# A nanobody against a GIY-YIG nuclease family protein

The starting design is a 112-residue nanobody that sits across the strands of a GIY-YIG nuclease family protein from Variovorax boronicumulans, reaching a neighbouring helix and loops. All structures and binding outcomes here are model predictions, and experiments could show something different.

Target sequence: MPRTQPDPQPAPIPAPYWLYLLECEGGVYYAGIALDVEQRFFQHVFGLGAKFTRARPPLRVLAARVYPDKGAALRAELKVKALPRIRKLAFFEADT

Starting design: EVQLVESGGGLVQAGGSLRLSCVASGIDASLKGAAWYRQPPGNERDWVATIDGSNIYYADSVKGRFTVSRDNAKNTLYLQMNSLEPEDTATYYCWDVLRLIWGQGTLVTVSS

The two are predicted to dock like this:
Amino acid sequence: MPRTQPDPQPAPIPAPYWLYLLECEGGVYYAGIALDVEQRFFQHVFGLGAKFTRARPPLRVLAARVYPDKGAALRAELKVKALPRIRKLAFFEADT
Amino acid sequence: EVQLVESGGGLVQAGGSLRLSCVASGIDASLKGAAWYRQPPGNERDWVATIDGSNIYYADSVKGRFTVSRDNAKNTLYLQMNSLEPEDTATYYCWDVLRLIWGQGTLVTVSS
Repeated sequence: MPRTQPDPQPAPIPAPYWLYLLECEGGVYYAGIALDVEQRFFQHVFGLGAKFTRARPPLRVLAARVYPDKGAALRAELKVKALPRIRKLAFFEADT
Repeated sequence: EVQLVESGGGLVQAGGSLRLSCVASGIDASLKGAAWYRQPPGNERDWVATIDGSNIYYADSVKGRFTVSRDNAKNTLYLQMNSLEPEDTATYYCWDVLRLIWGQGTLVTVSS
């Protein structure tokens, strides 16, 4: 059933979370989540992101999927991280 | 190189409707994950709506009034805005998540 009236809310909730897949130096992939993929991508580029991407800087965003909240994105991140490399990209193309 | 161009903005009275378009042009210009944002005059950019394939999410302030759709054959993202309110006045921007690029924006002014 669709929602028929808004709830009272404090400050607006930020944009939904993205799950993203980076292609990094050496042809390896890195999965992560972010509210702002652009900001997070450049954090990785400048060595402010993660130990993995400091060692192997990102080259581009290969794929992204949107989730309604951080918890949903985190659960999806766990799934994609558990996949072998050759199946990671296909995870992002499911249901589309 | 891909560029995003928004259009369809203008002046409309409260209660009215507008349809914004975002056309991606260039080689391999498909839109796979995209969003609409808006920046009211003198304010920070606010998220409006996001689409990836069949998943679509809206900010609470526009839910039920705005609809996002996509025409993959035309590499075009749409924002249908109904029941417009003066608080919807803003420059509206299209954003492509994979290419990390923004359009130039289209101004929407809603008068009372």

Residues are numbered sequentially along each chain, without an antibody numbering scheme, and mutations are always in the binder. In the binder's CDR2, Thr50 and Tyr57 cover the target's Pro16 and Val66, while Asp52 forms a salt bridge with target Arg65 and a hydrogen bond to the Val66 backbone. CDR3 lies against the target's Trp18, the strand holding Val61, Ala63 and Ala64, and the helix holding Val37, Glu38 and Phe41. The binder's framework tryptophans 47 and 102 flank the site.

## CDR3 and the central strands

Which is predicted to bind more strongly, the starting design or one with aspartate 28 to threonine, tryptophan 95 to phenylalanine and leucine 98 to isoleucine? Asp28 has no stable contact, Trp95 rests on target Trp18, and Leu98 on target Ala63 and Ala64.

Prediction: The variant appears stronger and becomes the current lead. Phe95 lies against target Glu38, and Ile98 adds target Val61 to the alanines. Thr28 stays clear, and binder Val97 loses target Ala64. CDR3 may fit better, but no single mutation can take the credit.

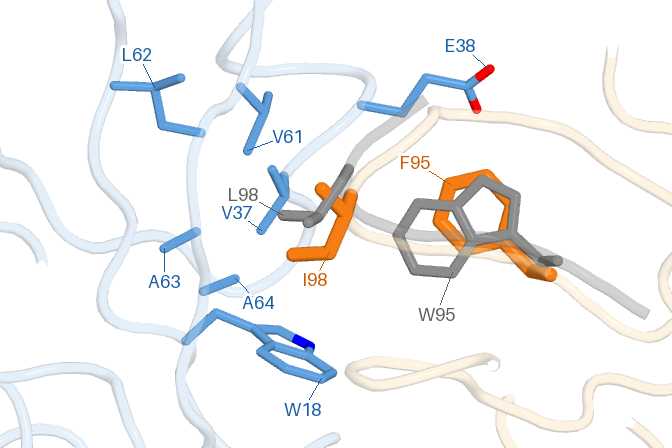
Leucine 98 to isoleucine and tryptophan 95 to phenylalanine near target Trp18, Glu38 and Val61, with old side chains gray, new ones orange and target residues blue. Each close-up shows one of several predicted models, with close polar atoms joined by dashes; the discussion ignores those that don't recur across predictions.

Would aspartate 52 to arginine with isoleucine 98 to phenylalanine make the binder better? Asp52 hydrogen-bonds to the target's Val66 backbone, and Ile98 covers target Val61, Ala63 and Ala64.

Prediction: Probably not; it looks far worse, with no reliable binding arrangement. Arginine would bring positive charge near target Arg65, and phenylalanine may crowd the strand. Either could be responsible.

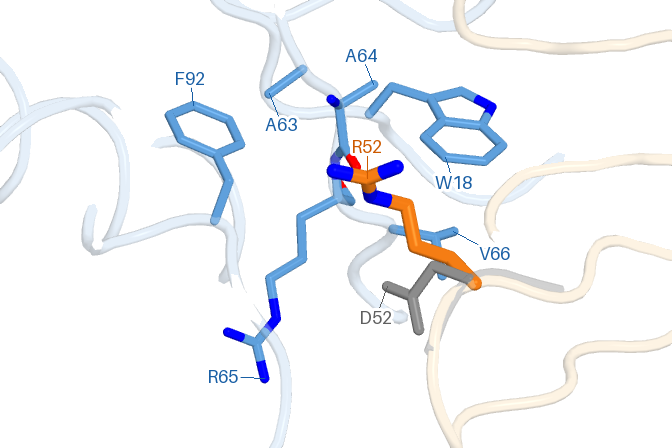
Aspartate 52 to arginine, overlaid on the earlier design's pose, near target Ala64, Arg65 and Val66.

How does phenylalanine 95 to lysine alter the interaction? The ring currently rests against target Glu38.

Prediction: The interaction is diminished. Lys95 forms a salt bridge with Glu38 and binder Asp52 touches target Arg65, but binder Leu100 loses target Val61. The charge pair apparently does not repay the loss of the ring.

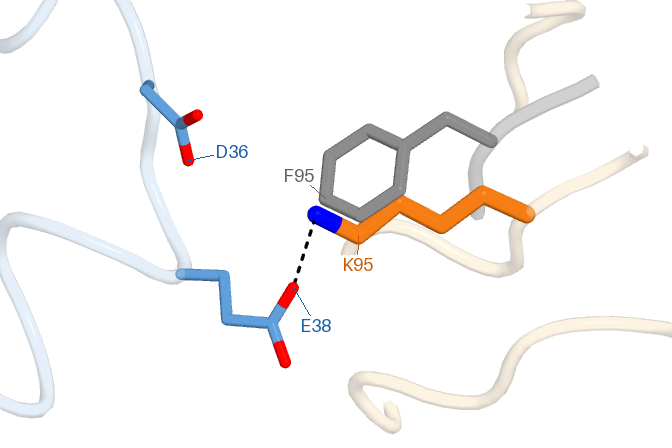
Phenylalanine 95 to lysine beside target Asp36 and Glu38.

Should I expect valine 97 to methionine and isoleucine 98 to tyrosine to boost binding? Val97 touches target Trp18 and Val37, and Ile98 sits on the target's Ala63 and its neighbours.

Prediction: No, expect a steep decline, and the complex cannot be placed with confidence. Both replacements are longer, so this surface may have room only for compact side chains.

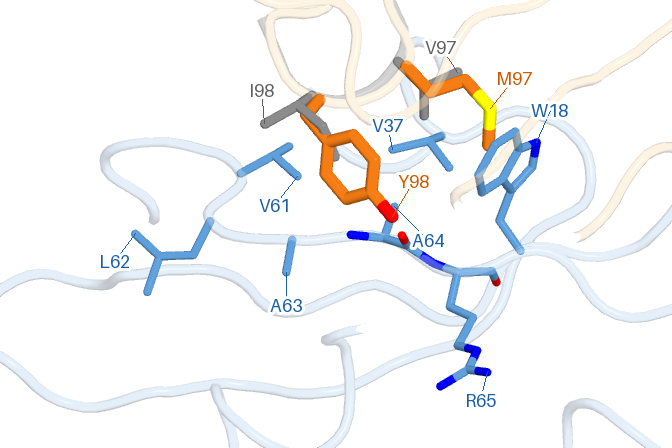
Valine 97 to methionine and isoleucine 98 to tyrosine, overlaid on the earlier pose, near target Trp18, Val37 and Ala63.

## CDR1, CDR2 and the target around Val66

Is alanine 34 to phenylalanine expected to make this binder stickier? Ala34, in CDR1, only grazes target Trp18.

Prediction: Yes, much stickier, and this design becomes the current lead. Phe34 itself makes no lasting target contact. Elsewhere, binder Lys32 gains a hydrogen bond to the target's Phe92 backbone and Asp52 reaches target Trp18, while binder Tyr57 loses target Tyr67. The benefit seems indirect, perhaps from the ring supporting the binder's own loops.

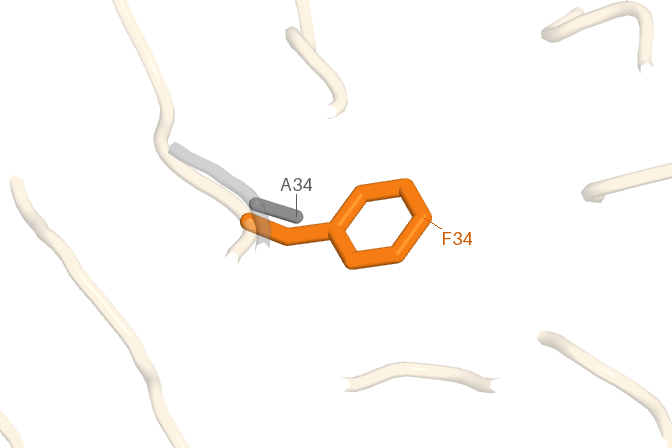
Alanine 34 to phenylalanine, with no target residue near enough to be drawn.

Is predicted binding gained or reduced with threonine 50 to asparagine and aspartate 52 to leucine? Both old residues touch target Trp18, and Asp52 also bonds to the target's Val66 backbone.

Prediction: Sharply reduced, with no dependable pose. Leucine's side chain cannot hydrogen-bond, and asparagine offers Trp18 a more polar neighbour, so both mutations could hurt.

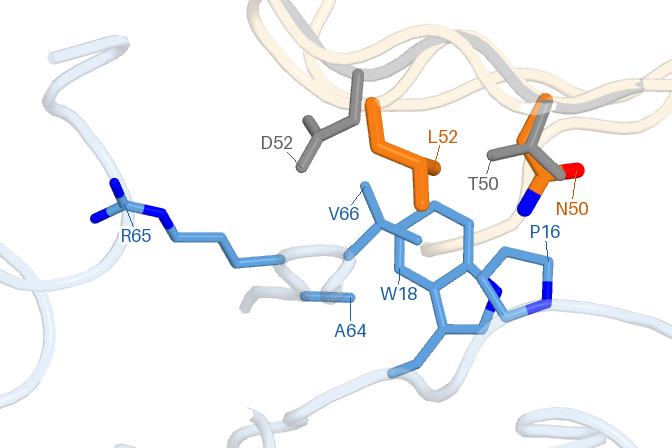
Aspartate 52 to leucine and threonine 50 to asparagine, overlaid on the earlier pose, near target Trp18 and Val66.

Which is expected to bind more strongly, the current lead or a design with lysine 32 to proline and aspartate 52 to glutamine? Lys32 bonds to the target's Phe92 backbone, and Asp52 to its Val66 backbone.

Prediction: The variant appears stronger and takes over as the current lead. Gln52 still touches target Trp18 and hydrogen-bonds to the backbone of both Ala64 and Val66. Pro32 gives up its target contact, binder Leu31 meets target Asp95, and Ile98 loses target Val61. Glutamine's amide can both donate and accept hydrogen bonds, which plausibly suits a strand edge, though proline may also help by stiffening CDR1.

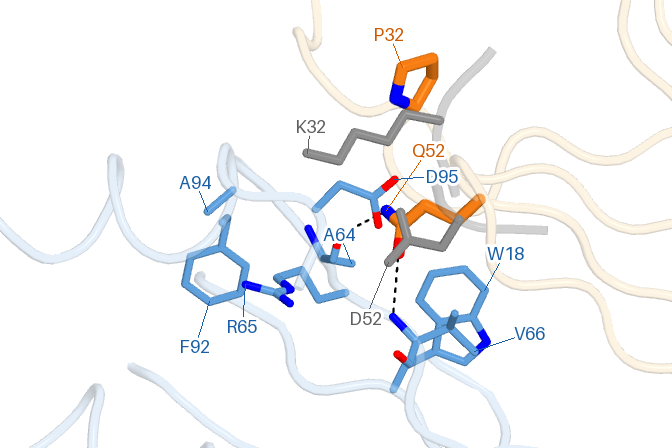
Aspartate 52 to glutamine and lysine 32 to proline near target Ala64, Val66 and Phe92.

Would serine 54 to leucine and tyrosine 57 to leucine improve the binder? Ser54 has a backbone hydrogen bond with target Asp95, and Tyr57 spans target Pro16, Val66 and Pro68.

Prediction: Probably not; it looks far worse, and no convincing complex emerges. Aromatic rings pack well against prolines, so losing tyrosine is a plausible cause, although position 54 may contribute.

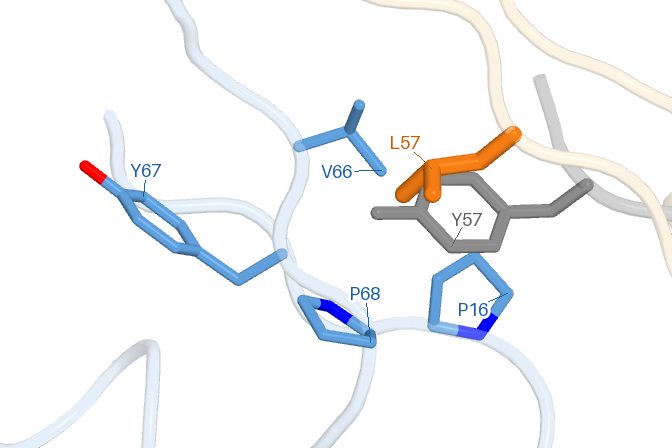
Tyrosine 57 to leucine beside target Pro16, Val66 and Pro68.

## The CDR loops, from the helix to the target's tail

What do alanine 29 to serine, isoleucine 98 to leucine and arginine 99 to asparagine do to the interaction? Of these, only Ile98 holds steady contacts, with target Ala63 and Ala64.

Prediction: The interaction is diminished. Leu98 touches the same alanines and the other two positions remain off the target, so the contacts do not explain the decline.

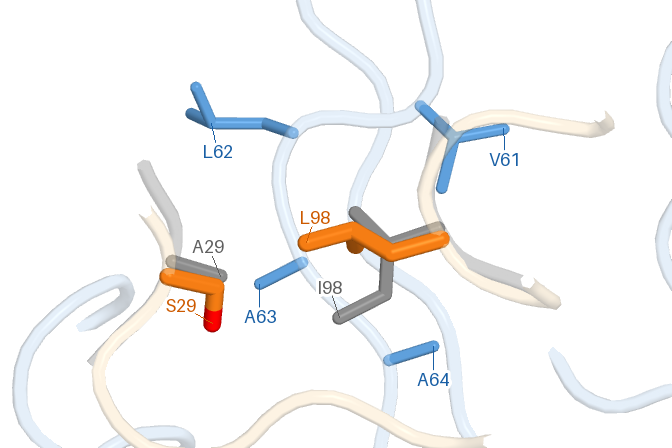
Isoleucine 98 to leucine and alanine 29 to serine, with target Val61, Ala63 and Ala64.

Should I expect a boost from tyrosine 58 to arginine, phenylalanine 95 to arginine and leucine 100 to isoleucine? Tyr58 is off the target, Phe95 touches target Glu38, and Leu100 contacts target Val37, Glu38, Phe41 and Val61.

Prediction: No, expect a large decline. Arg95 forms salt bridges with target Asp36 and Glu38, Arg58 stays clear, and Ile100 loses both target valines. As with lysine, added charge pairing may fail to make up for poorer packing.

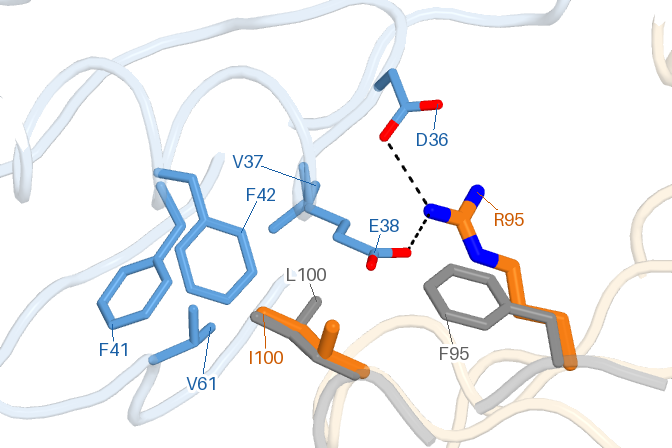
Leucine 100 to isoleucine and phenylalanine 95 to arginine near target Asp36, Val37, Glu38 and Phe41.

Are glutamine 52 to tryptophan and tyrosine 57 to leucine expected to make the binder stickier? Gln52 bonds to the backbone of target Ala64 and Val66, and Tyr57 covers target Pro16, Val66 and Pro68.

Prediction: No, far less sticky, with no trustworthy pose. The pair likely disrupts both the backbone bonding and the proline packing, though their shares cannot be separated.

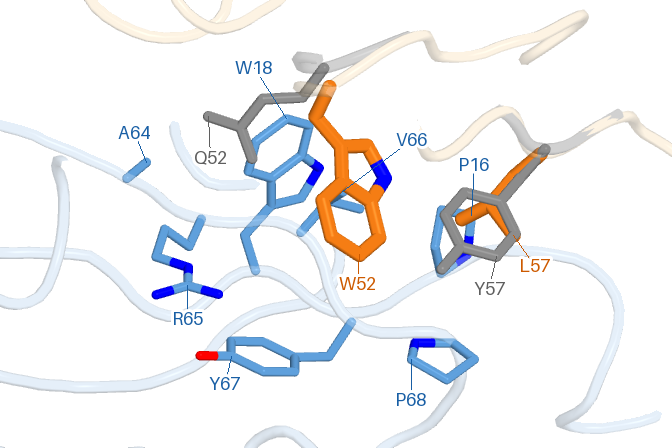
Glutamine 52 to tryptophan and tyrosine 57 to leucine, overlaid on the earlier pose, near target Pro16, Ala64, Val66 and Pro68.

Is modelled binding gained or reduced with phenylalanine 34 to alanine and glutamine 52 to aspartate? Both restore starting residues. Phe34 is off the target, while Gln52 touches target Trp18 and bonds to the strand's backbone.

Prediction: Greatly reduced. Ala34 brushes Trp18, and Asp52 touches target Arg65 and keeps the Val66 bond but lacks the one to Ala64. Binder Thr50 and Tyr57 gain target Val66 and Tyr67 respectively, yet Leu31 and Ser54 lose target Asp95, and Asn55 loses Val66. This fits the earlier benefit of Phe34 without isolating Gln52.

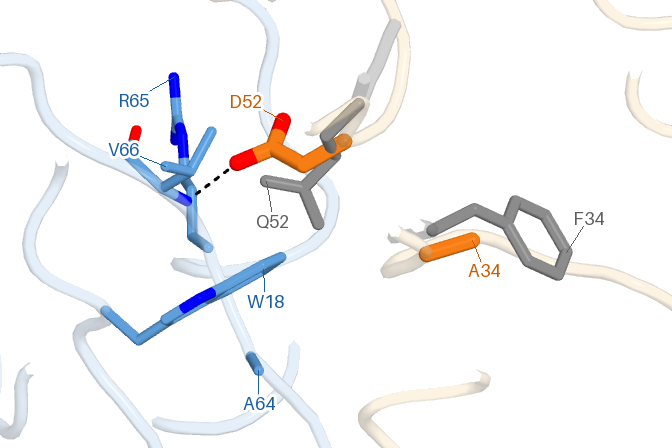
Glutamine 52 to aspartate and phenylalanine 34 to alanine, with target Trp18, Ala64, Arg65 and Val66.

Which is predicted to bind more strongly, the current lead or a design with leucine 31 to phenylalanine, serine 54 to histidine and asparagine 55 to tyrosine? Leu31 and Ser54 contact target Asp95, and Asn55 touches target Val66.

Prediction: Neither; they look about equivalent, so the current lead stays. Phe31 lies on target Glu93 and Ala94, His54 has no steady contact, and Tyr55 skims target Arg65, Val66 and Asp95. This rim may be tolerant, or gains and losses may cancel.

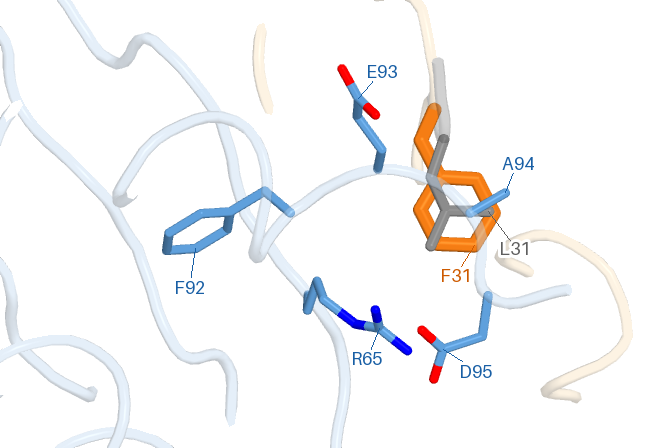
Leucine 31 to phenylalanine beside target Glu93, Ala94 and Asp95.

## The rings facing Glu38 and the prolines

Would phenylalanine 95 to leucine make the binder better? Phe95 lies against target Glu38.

Prediction: Probably not; it looks far worse. Leu95 makes no stable target contact, and binder Asn55 loses target Val66. Being hydrophobic is apparently not enough, and the ring's reach or flat shape may matter.

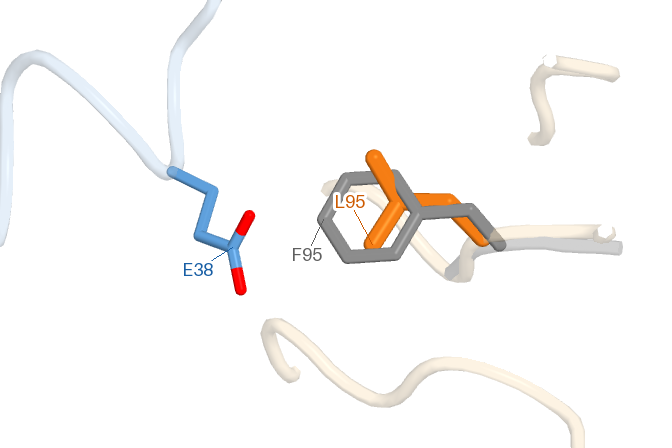
Phenylalanine 95 to leucine beside target Glu38.

How do phenylalanine 95 to tryptophan and isoleucine 98 to leucine, both returns to starting residues, alter the interaction? Phe95 touches target Glu38, and Ile98 target Ala63 and Ala64.

Prediction: The interaction is greatly diminished. Trp95 only grazes target Trp18, Val37 and Glu38. Leu98 keeps the alanines, and binder Val97 regains Ala64. The larger ring may seat poorly, but Leu98 also appears in an earlier weakened design and could share the blame.

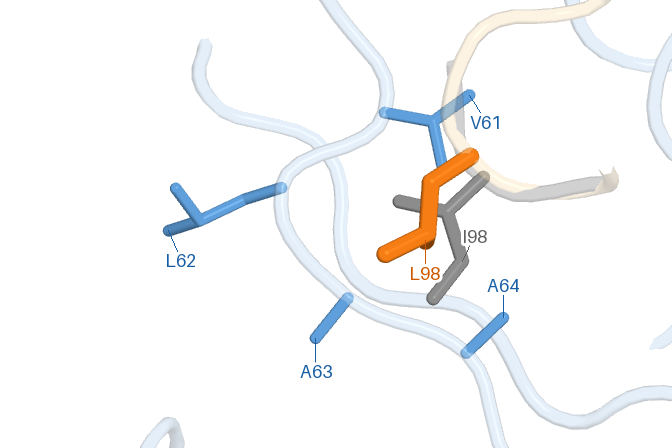
Isoleucine 98 to leucine beside target Val61, Ala63 and Ala64.

Should I expect tyrosine 57 to tryptophan to boost binding? Tyr57 rests on target Pro16, Val66 and Pro68.

Prediction: No, expect a large decline. Trp57 touches the same residues, while binder Asn55 loses Val66. The extra bulk may shift CDR2, but the contacts say little about so large a drop.

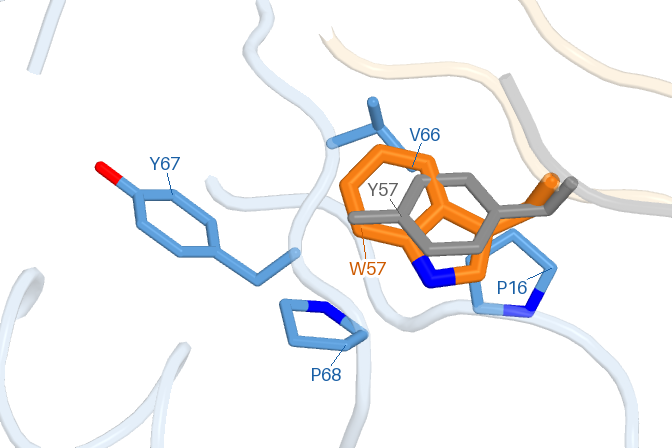
Tyrosine 57 to tryptophan beside target Pro16, Val66 and Pro68.

## The whole interface

The best design carries Thr28, Pro32, Phe34, Gln52, Phe95 and Ile98. It is predicted to bind far better than the start, with a confidently modelled interface.

Final design: EVQLVESGGGLVQAGGSLRLSCVASGITASLPGFAWYRQPPGNERDWVATIQGSNIYYADSVKGRFTVSRDNAKNTLYLQMNSLEPEDTATYYCFDVIRLIWGQGTLVTVSS

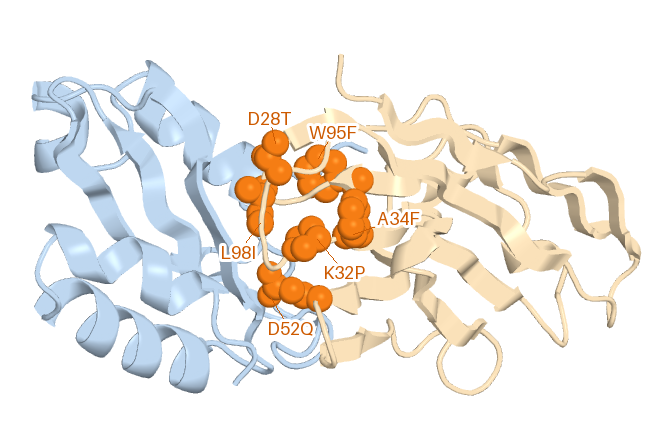
The final complex, with the target pale blue, the binder pale orange and side chains that differ from the start as orange spheres.

The predictions favor a binder that hydrogen-bonds to the target's Ala64 and Val66 backbone, best seen with glutamine at 52, and covers the target's prolines with tyrosine at 57. In CDR3 they favor phenylalanine at 95 against target Glu38, with compact aliphatic Val97, Ile98 and Leu100 over the strands and helix, although those three were only changed in combinations. Phenylalanine at 34 gives the clearest single predicted gain despite not touching the target.

Binder Thr50 on target Trp18, Trp47 on target Ala15 and Pro16, and Trp102 bonded to target Glu38 complete the core, while positions 31, 54 and 55 look more forgiving. The predictions argue against trading Phe95 for a positive charge or leucine, and against replacing Tyr57. They also disfavor designs with arginine, leucine or tryptophan at 52, or an aromatic ring at 98.